Molecular recognition of a DUF3795 protein by a nanobody

The target is a DUF3795 domain-containing protein from Bacillota, or possibly one domain of it: MTVMKEILSKCGFRCDLCPAYSENITCDEDKKAVSEGWKRLFGFEIPPEEIECVGCHNKGNHPDNGCPVRPCAVERNIENCGFCDNFECDALKTRTGFLDDYLKKRSVDISTADYERYIVPYESRERMKSIKSKNELDNNLK

The starting binder is a nanobody (VHH): QVQLVESGGGLVQAEGSLRLSCLVSGDTFSTSNVGWYRQAPGKQREFVARIWFFGSIDYADSVRGRFTISKDNSKKTLYLQMGSLQPEDTAVYYCRLNDGDEYWGQGTQVTVSS

Residues are numbered sequentially along each chain, not by an antibody convention. All structures and binding outcomes here are computed, and none has been measured.

The site combines helices and loops. The target's F42, F44, F98 and Y102 offer aromatic surface, while D64, G66 and R95 offer polar groups, and E45, D101, K105 and R106 add further charges. In the starting design, the binder's CDR2 lays W52, F53 and F54 against the target's phenylalanines, and its S56 hydrogen-bonds to D64 and R95. In CDR1, T31 rests on the target's D101 and Y102, and N33 bonds to the backbone of F42 and G43. The binder's R50 and R96 both form salt bridges with the target's E45.

The first trial is F53->Y in CDR2, and predicted binding is weakened relative to the starting design. The binder's F53 lies against the target's F42 and F98. Tyrosine keeps the ring but adds a hydroxyl, which may be costly to bury among nonpolar side chains. The variant cannot be placed on the target with confidence, so that explanation is an inference from the original contacts.

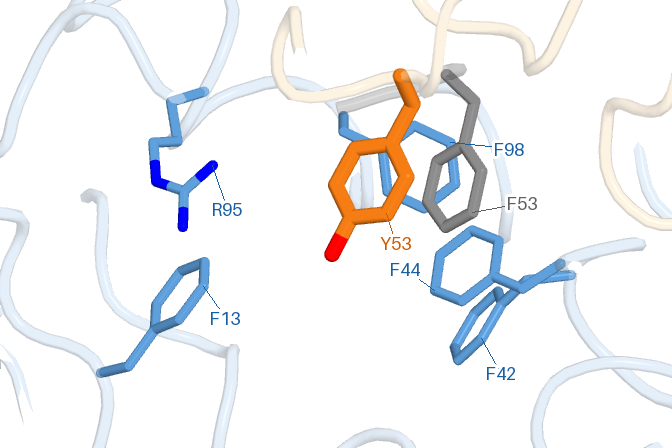
F53->Y, with the old side chain in gray, the new one in orange and target residues, including F42, F44 and F98, in blue. Only one of the repeated predictions is pictured each time, with dashes for its possible hydrogen bonds; only those that persist from model to model count as bonds in the text.

The next mutation, G55->S in CDR2, brings a decrease in predicted binding. The binder's G55 only grazes the target's P68 and T94, and the serine variant has no reliable pose. So slight a contact explains little, but glycine allows backbone angles that other residues resist, and the loop may depend on them.

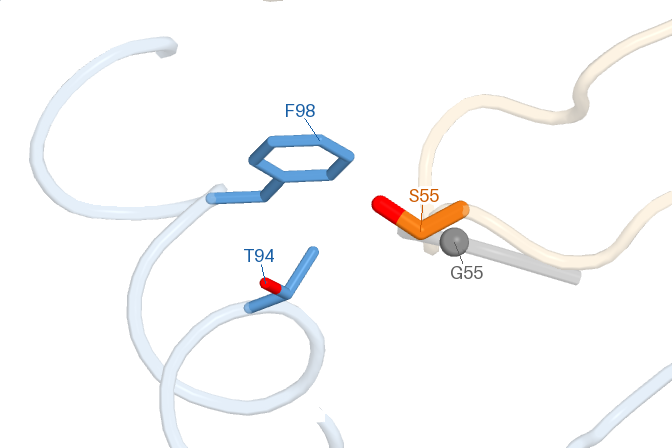
G55->S beside the target's T94 and F98.

Modelling suggests that S56->E, also in CDR2, hinders recognition of the target. The binder's serine hydrogen-bonds to the target's D64 and R95 while resting against G66. Its short hydroxyl can both donate and accept, which suits a place between an acid and a base. Glutamate might pair with R95, but it is longer and brings a negative charge toward D64. Its actual placement is uncertain.

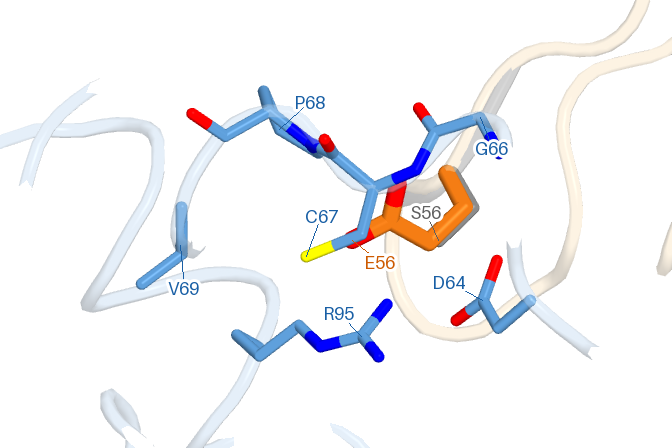
S56->E overlaid on the earlier design's pose, near the target's D64, G66 and R95.

Against the starting design, still the best so far, the N98->V variant is predicted to be the weaker binder. This CDR3 asparagine makes only glancing contact with the target's G43 and E45. Valine replaces its amide with a branched, nonpolar group that may be ill suited to backbone and carboxylate neighbours. With no dependable pose for the variant, the cause stays open.

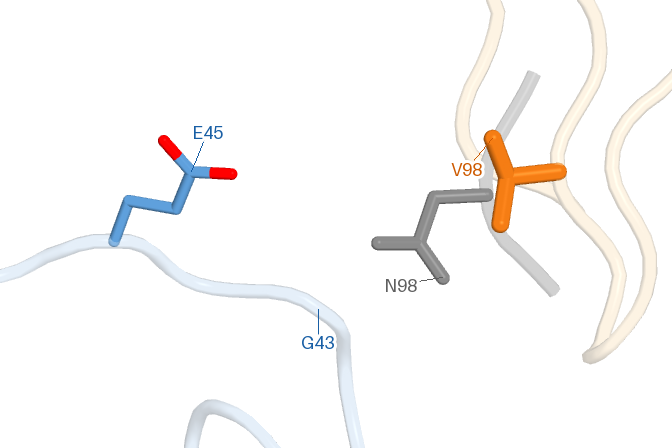
N98->V beside the target's G43 and E45.

The F54->V change in CDR2 seems to hurt predicted binding badly. The binder's phenylalanine sits against the target's F44, D64 and F98. Valine is also hydrophobic, but it is much shorter and probably cannot span these residues. The prediction no longer settles on a clear binding mode.

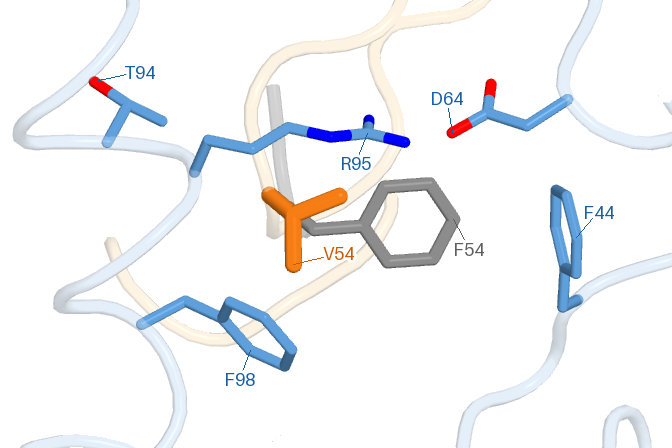
F54->V overlaid on the earlier design's pose, among the target's F44, D64 and F98.

With F54->W at the same position, predicted binding is greatly improved. Tryptophan keeps the packing against the target's F44 and F98, extends it to F42, and hydrogen-bonds to D64, which phenylalanine could only lean on. The indole seems to suit this mixed surface by combining a broad aromatic face with an NH donor. The binder's neighbouring F53 also gains contact with the target's Y102.

Some contacts are given up: the binder's N33 loses its bond to the backbone of G43, R50 loses its salt bridge with E45, and W52 no longer lies against E45. The better aromatic fit appears to outweigh these losses. W54 is carried forward in the new best design so far.

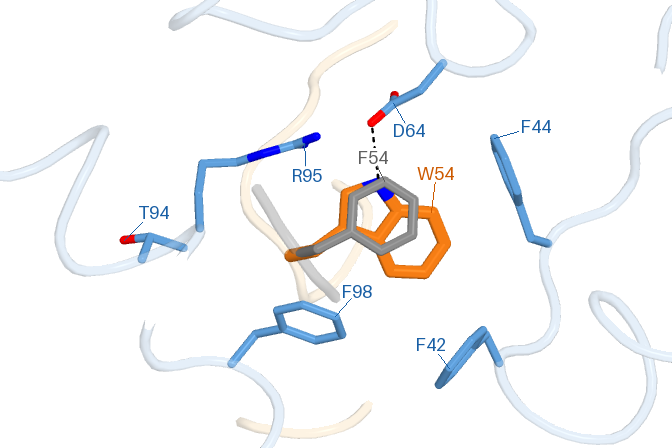
F54->W among the target's F42, F44, D64 and F98.

For G55->Q, the computed change in binding is a large decrease. Glutamine puts a long polar side chain where the binder's glycine merely brushes the target's P68 and T94, and no trustworthy pose results. Since the much smaller serine also fared worse, the loop may need glycine's backbone freedom, or there may be little room for any side chain.

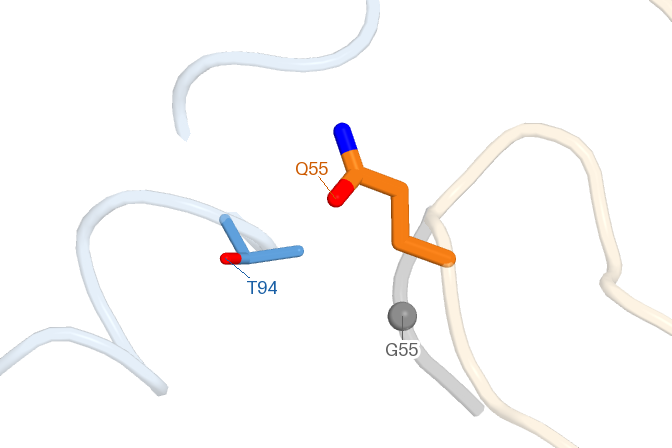
G55->Q beside the target's T94.

Modelling suggests that N33->Q in CDR1 severely hinders recognition. In the best design so far, the binder's N33 hydrogen-bonds to the backbone of the target's F42. Glutamine offers the same amide one methylene farther out. A backbone partner has little freedom to adjust, so the extra length plausibly spoils the geometry, although the variant's pose is too uncertain to show this.

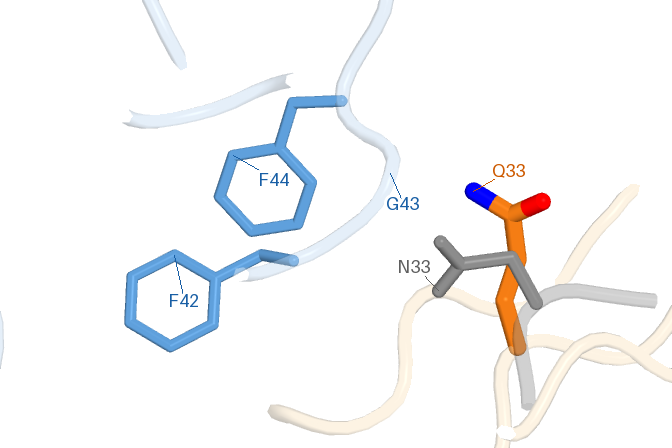
N33->Q beside the target's F42, G43 and F44.

Compared with the best design so far, the S56->F variant is expected to be a far weaker binder. Phenylalanine cannot make the serine's hydrogen bonds to the target's D64 and R95, and its ring is likely to crowd the loop around G66. The complex is no longer predicted with confidence.

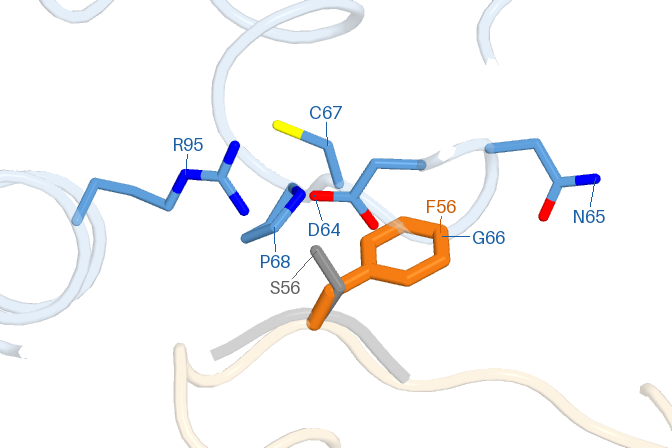
S56->F overlaid on the earlier design's pose, near the target's D64, G66 and R95.

The W52->M change in CDR2 seems to help predicted binding. By this stage the binder's W52 packs only against the target's F44, and methionine keeps that contact. The contacts therefore do not explain the gain. One possibility is that a slimmer, flexible side chain fits F44 more easily now that W54 also presses on it. M52 joins W54 in the best design so far.

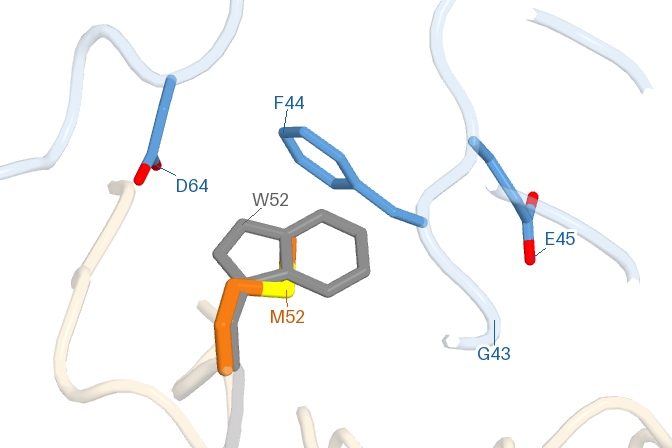
W52->M beside the target's G43, F44, E45 and D64.

With W54->Y, predicted binding is sharply weakened. The binder's tryptophan contacts the target's F42, F44 and F98 and bonds to D64, whereas the tyrosine variant finds no convincing pose. Tyrosine is also an aromatic donor, but its ring is smaller and its donor sits at the tip. The site probably requires the indole's particular shape to satisfy packing and hydrogen bonding together.

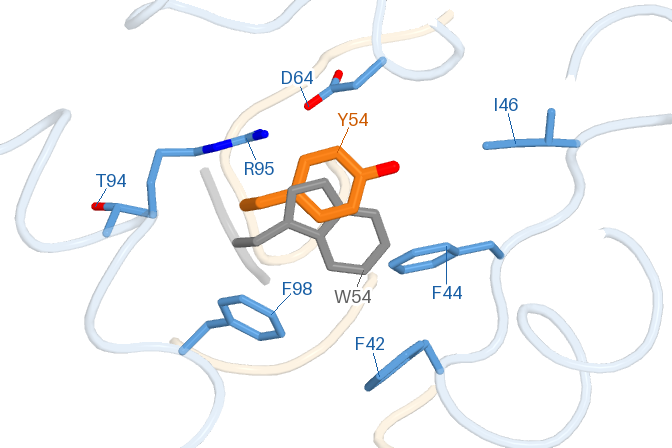
W54->Y among the target's F42, F44, D64 and F98.

The mutation G100->Y in CDR3 produces a steep decrease in predicted binding. The binder's glycine just skims the target's K39, R40 and G43. A large ring here could collide with the target or alter the shape of CDR3, and the variant's uncertain placement cannot separate these possibilities. A light contact need not mean there is space to fill.

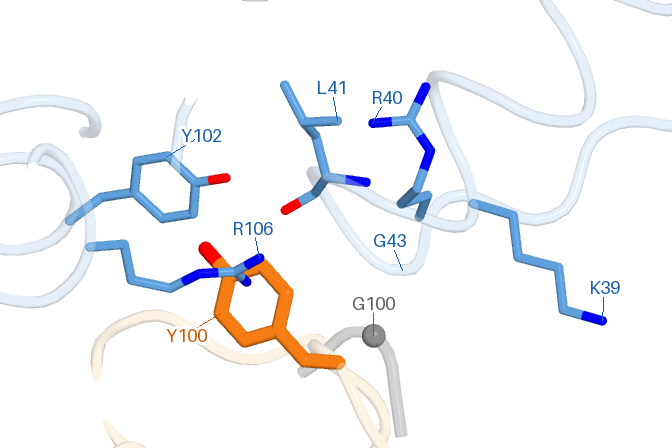
G100->Y overlaid on the earlier design's pose, near the target's K39, R40 and G43.

Modelling suggests that T28->V in CDR1 enhances recognition. The mutation swaps a hydroxyl for a methyl at nearly constant size, and both residues make only marginal contact with the target's K105. Elsewhere, the binder's N98 gains a hydrogen bond to the backbone of the target's G43. The benefit may come from a small adjustment in how the binder sits, since the local contact does not account for it. V28 is carried forward with M52 and W54.

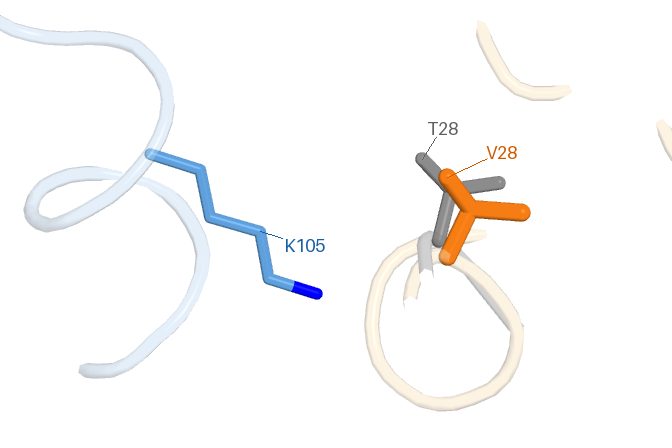
T28->V beside the target's K105.

Against the best design so far, the N33->D variant is predicted to be much the weaker binder. The binder's N33 now bonds to the backbone of both F42 and G43 on the target, while aspartate holds no stable contact. It has asparagine's size but lacks the amide NH2 that can donate to backbone carbonyls. Taken with the glutamine result, this suggests that the position needs both a donor and the proper reach.

The disturbance spreads. The binder's M52 leaves the target's F44, D58 loses a bond to the backbone of G66, and R96 loses its salt bridge with E45. New hydrogen bonds from the binder's S30 to D101 and from the backbone of W54 to R95 apparently do not compensate.

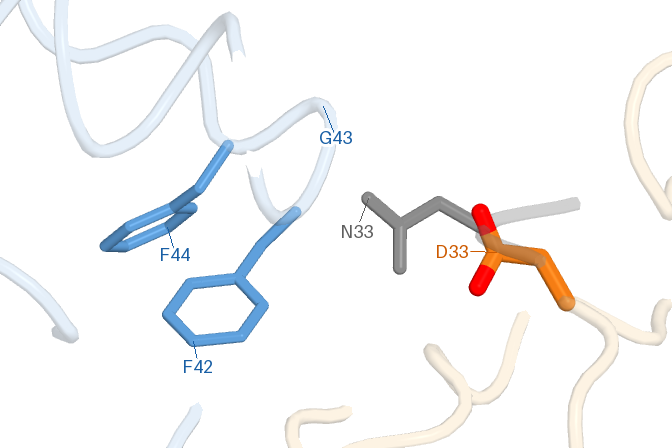
N33->D beside the target's F42, G43 and F44.

The S56->Y change seems to hurt predicted binding severely, and it leaves the pose in doubt. Tyrosine retains a hydroxyl, but holds it much farther from the backbone than serine does when bonding to the target's D64 and R95. Glutamate, phenylalanine and tyrosine differ in chemistry yet all exceed serine in size, which points to a tight space beside the target's G66.

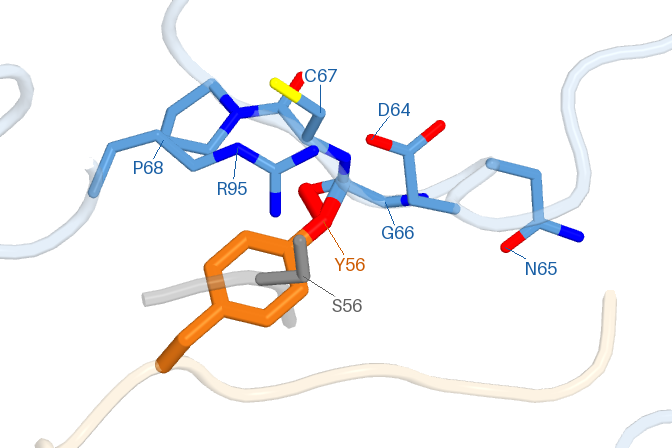
S56->Y beside the target's D64, G66 and R95.

With W54->N, predicted binding is greatly weakened. Asparagine could in principle donate a hydrogen bond to the target's D64, but it has no ring to cover F42, F44 and F98, and no credible pose emerges. Valine, tyrosine and asparagine each supply only part of what tryptophan offers at this binder position, which may be why all fare poorly.

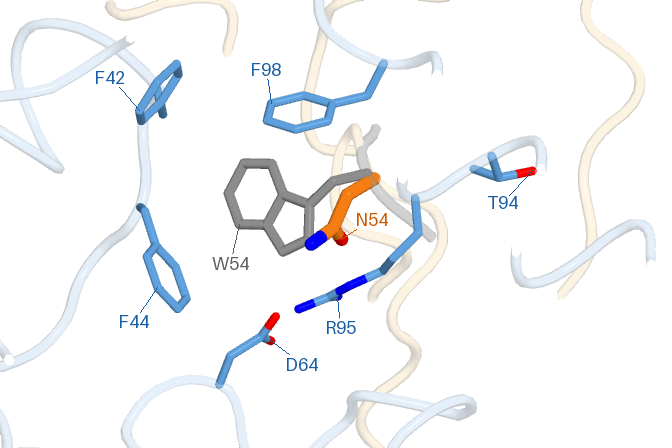
W54->N overlaid on the earlier design's pose, among the target's F42, F44, D64 and F98.

The best design overall carries T28->V, W52->M and F54->W: QVQLVESGGGLVQAEGSLRLSCLVSGDVFSTSNVGWYRQAPGKQREFVARIMFWGSIDYADSVRGRFTISKDNSKKTLYLQMGSLQPEDTAVYYCRLNDGDEYWGQGTQVTVSS

It is predicted to bind far better than the starting design, and its interface is modelled with confidence.

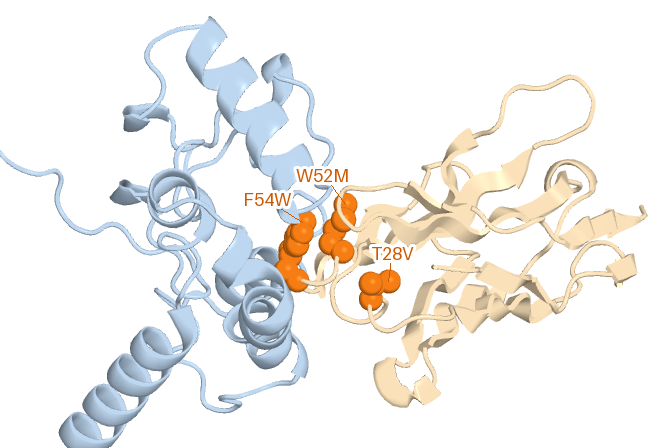
The whole final complex, with the target in pale blue, the binder in pale orange and the side chains that differ from the start as orange spheres.

The predictions favor a binder that covers this target's aromatic patch with closely fitted hydrophobic side chains from CDR2. Tryptophan at binder position 54 gives the largest gain, contacting the target's F42, F44 and F98 while bonding to D64. Phenylalanine at 53 lies against F42, F98 and Y102, and methionine is preferred to tryptophan at 52, against F44.

Around this core, the predictions favor short polar side chains on the binder: serine at 56 for the target's D64 and R95, asparagine at 33 for the backbone of F42 and G43, and asparagine at 98 for that of G43. Valine is preferred to threonine at 28, for reasons that remain unclear. The modelled interface also includes the binder's T31 against D101 and Y102, R96 paired with E45, the backbone of D27 bonded to K105, and I57 and D58 bonded to the backbone of G66, though none of these positions was varied.

The predictions disfavor replacing the binder's glycines at 55 and 100, enlarging 56, lengthening or charging 33, making 98 nonpolar, adding a hydroxyl at 53, or shrinking the side chain at 54.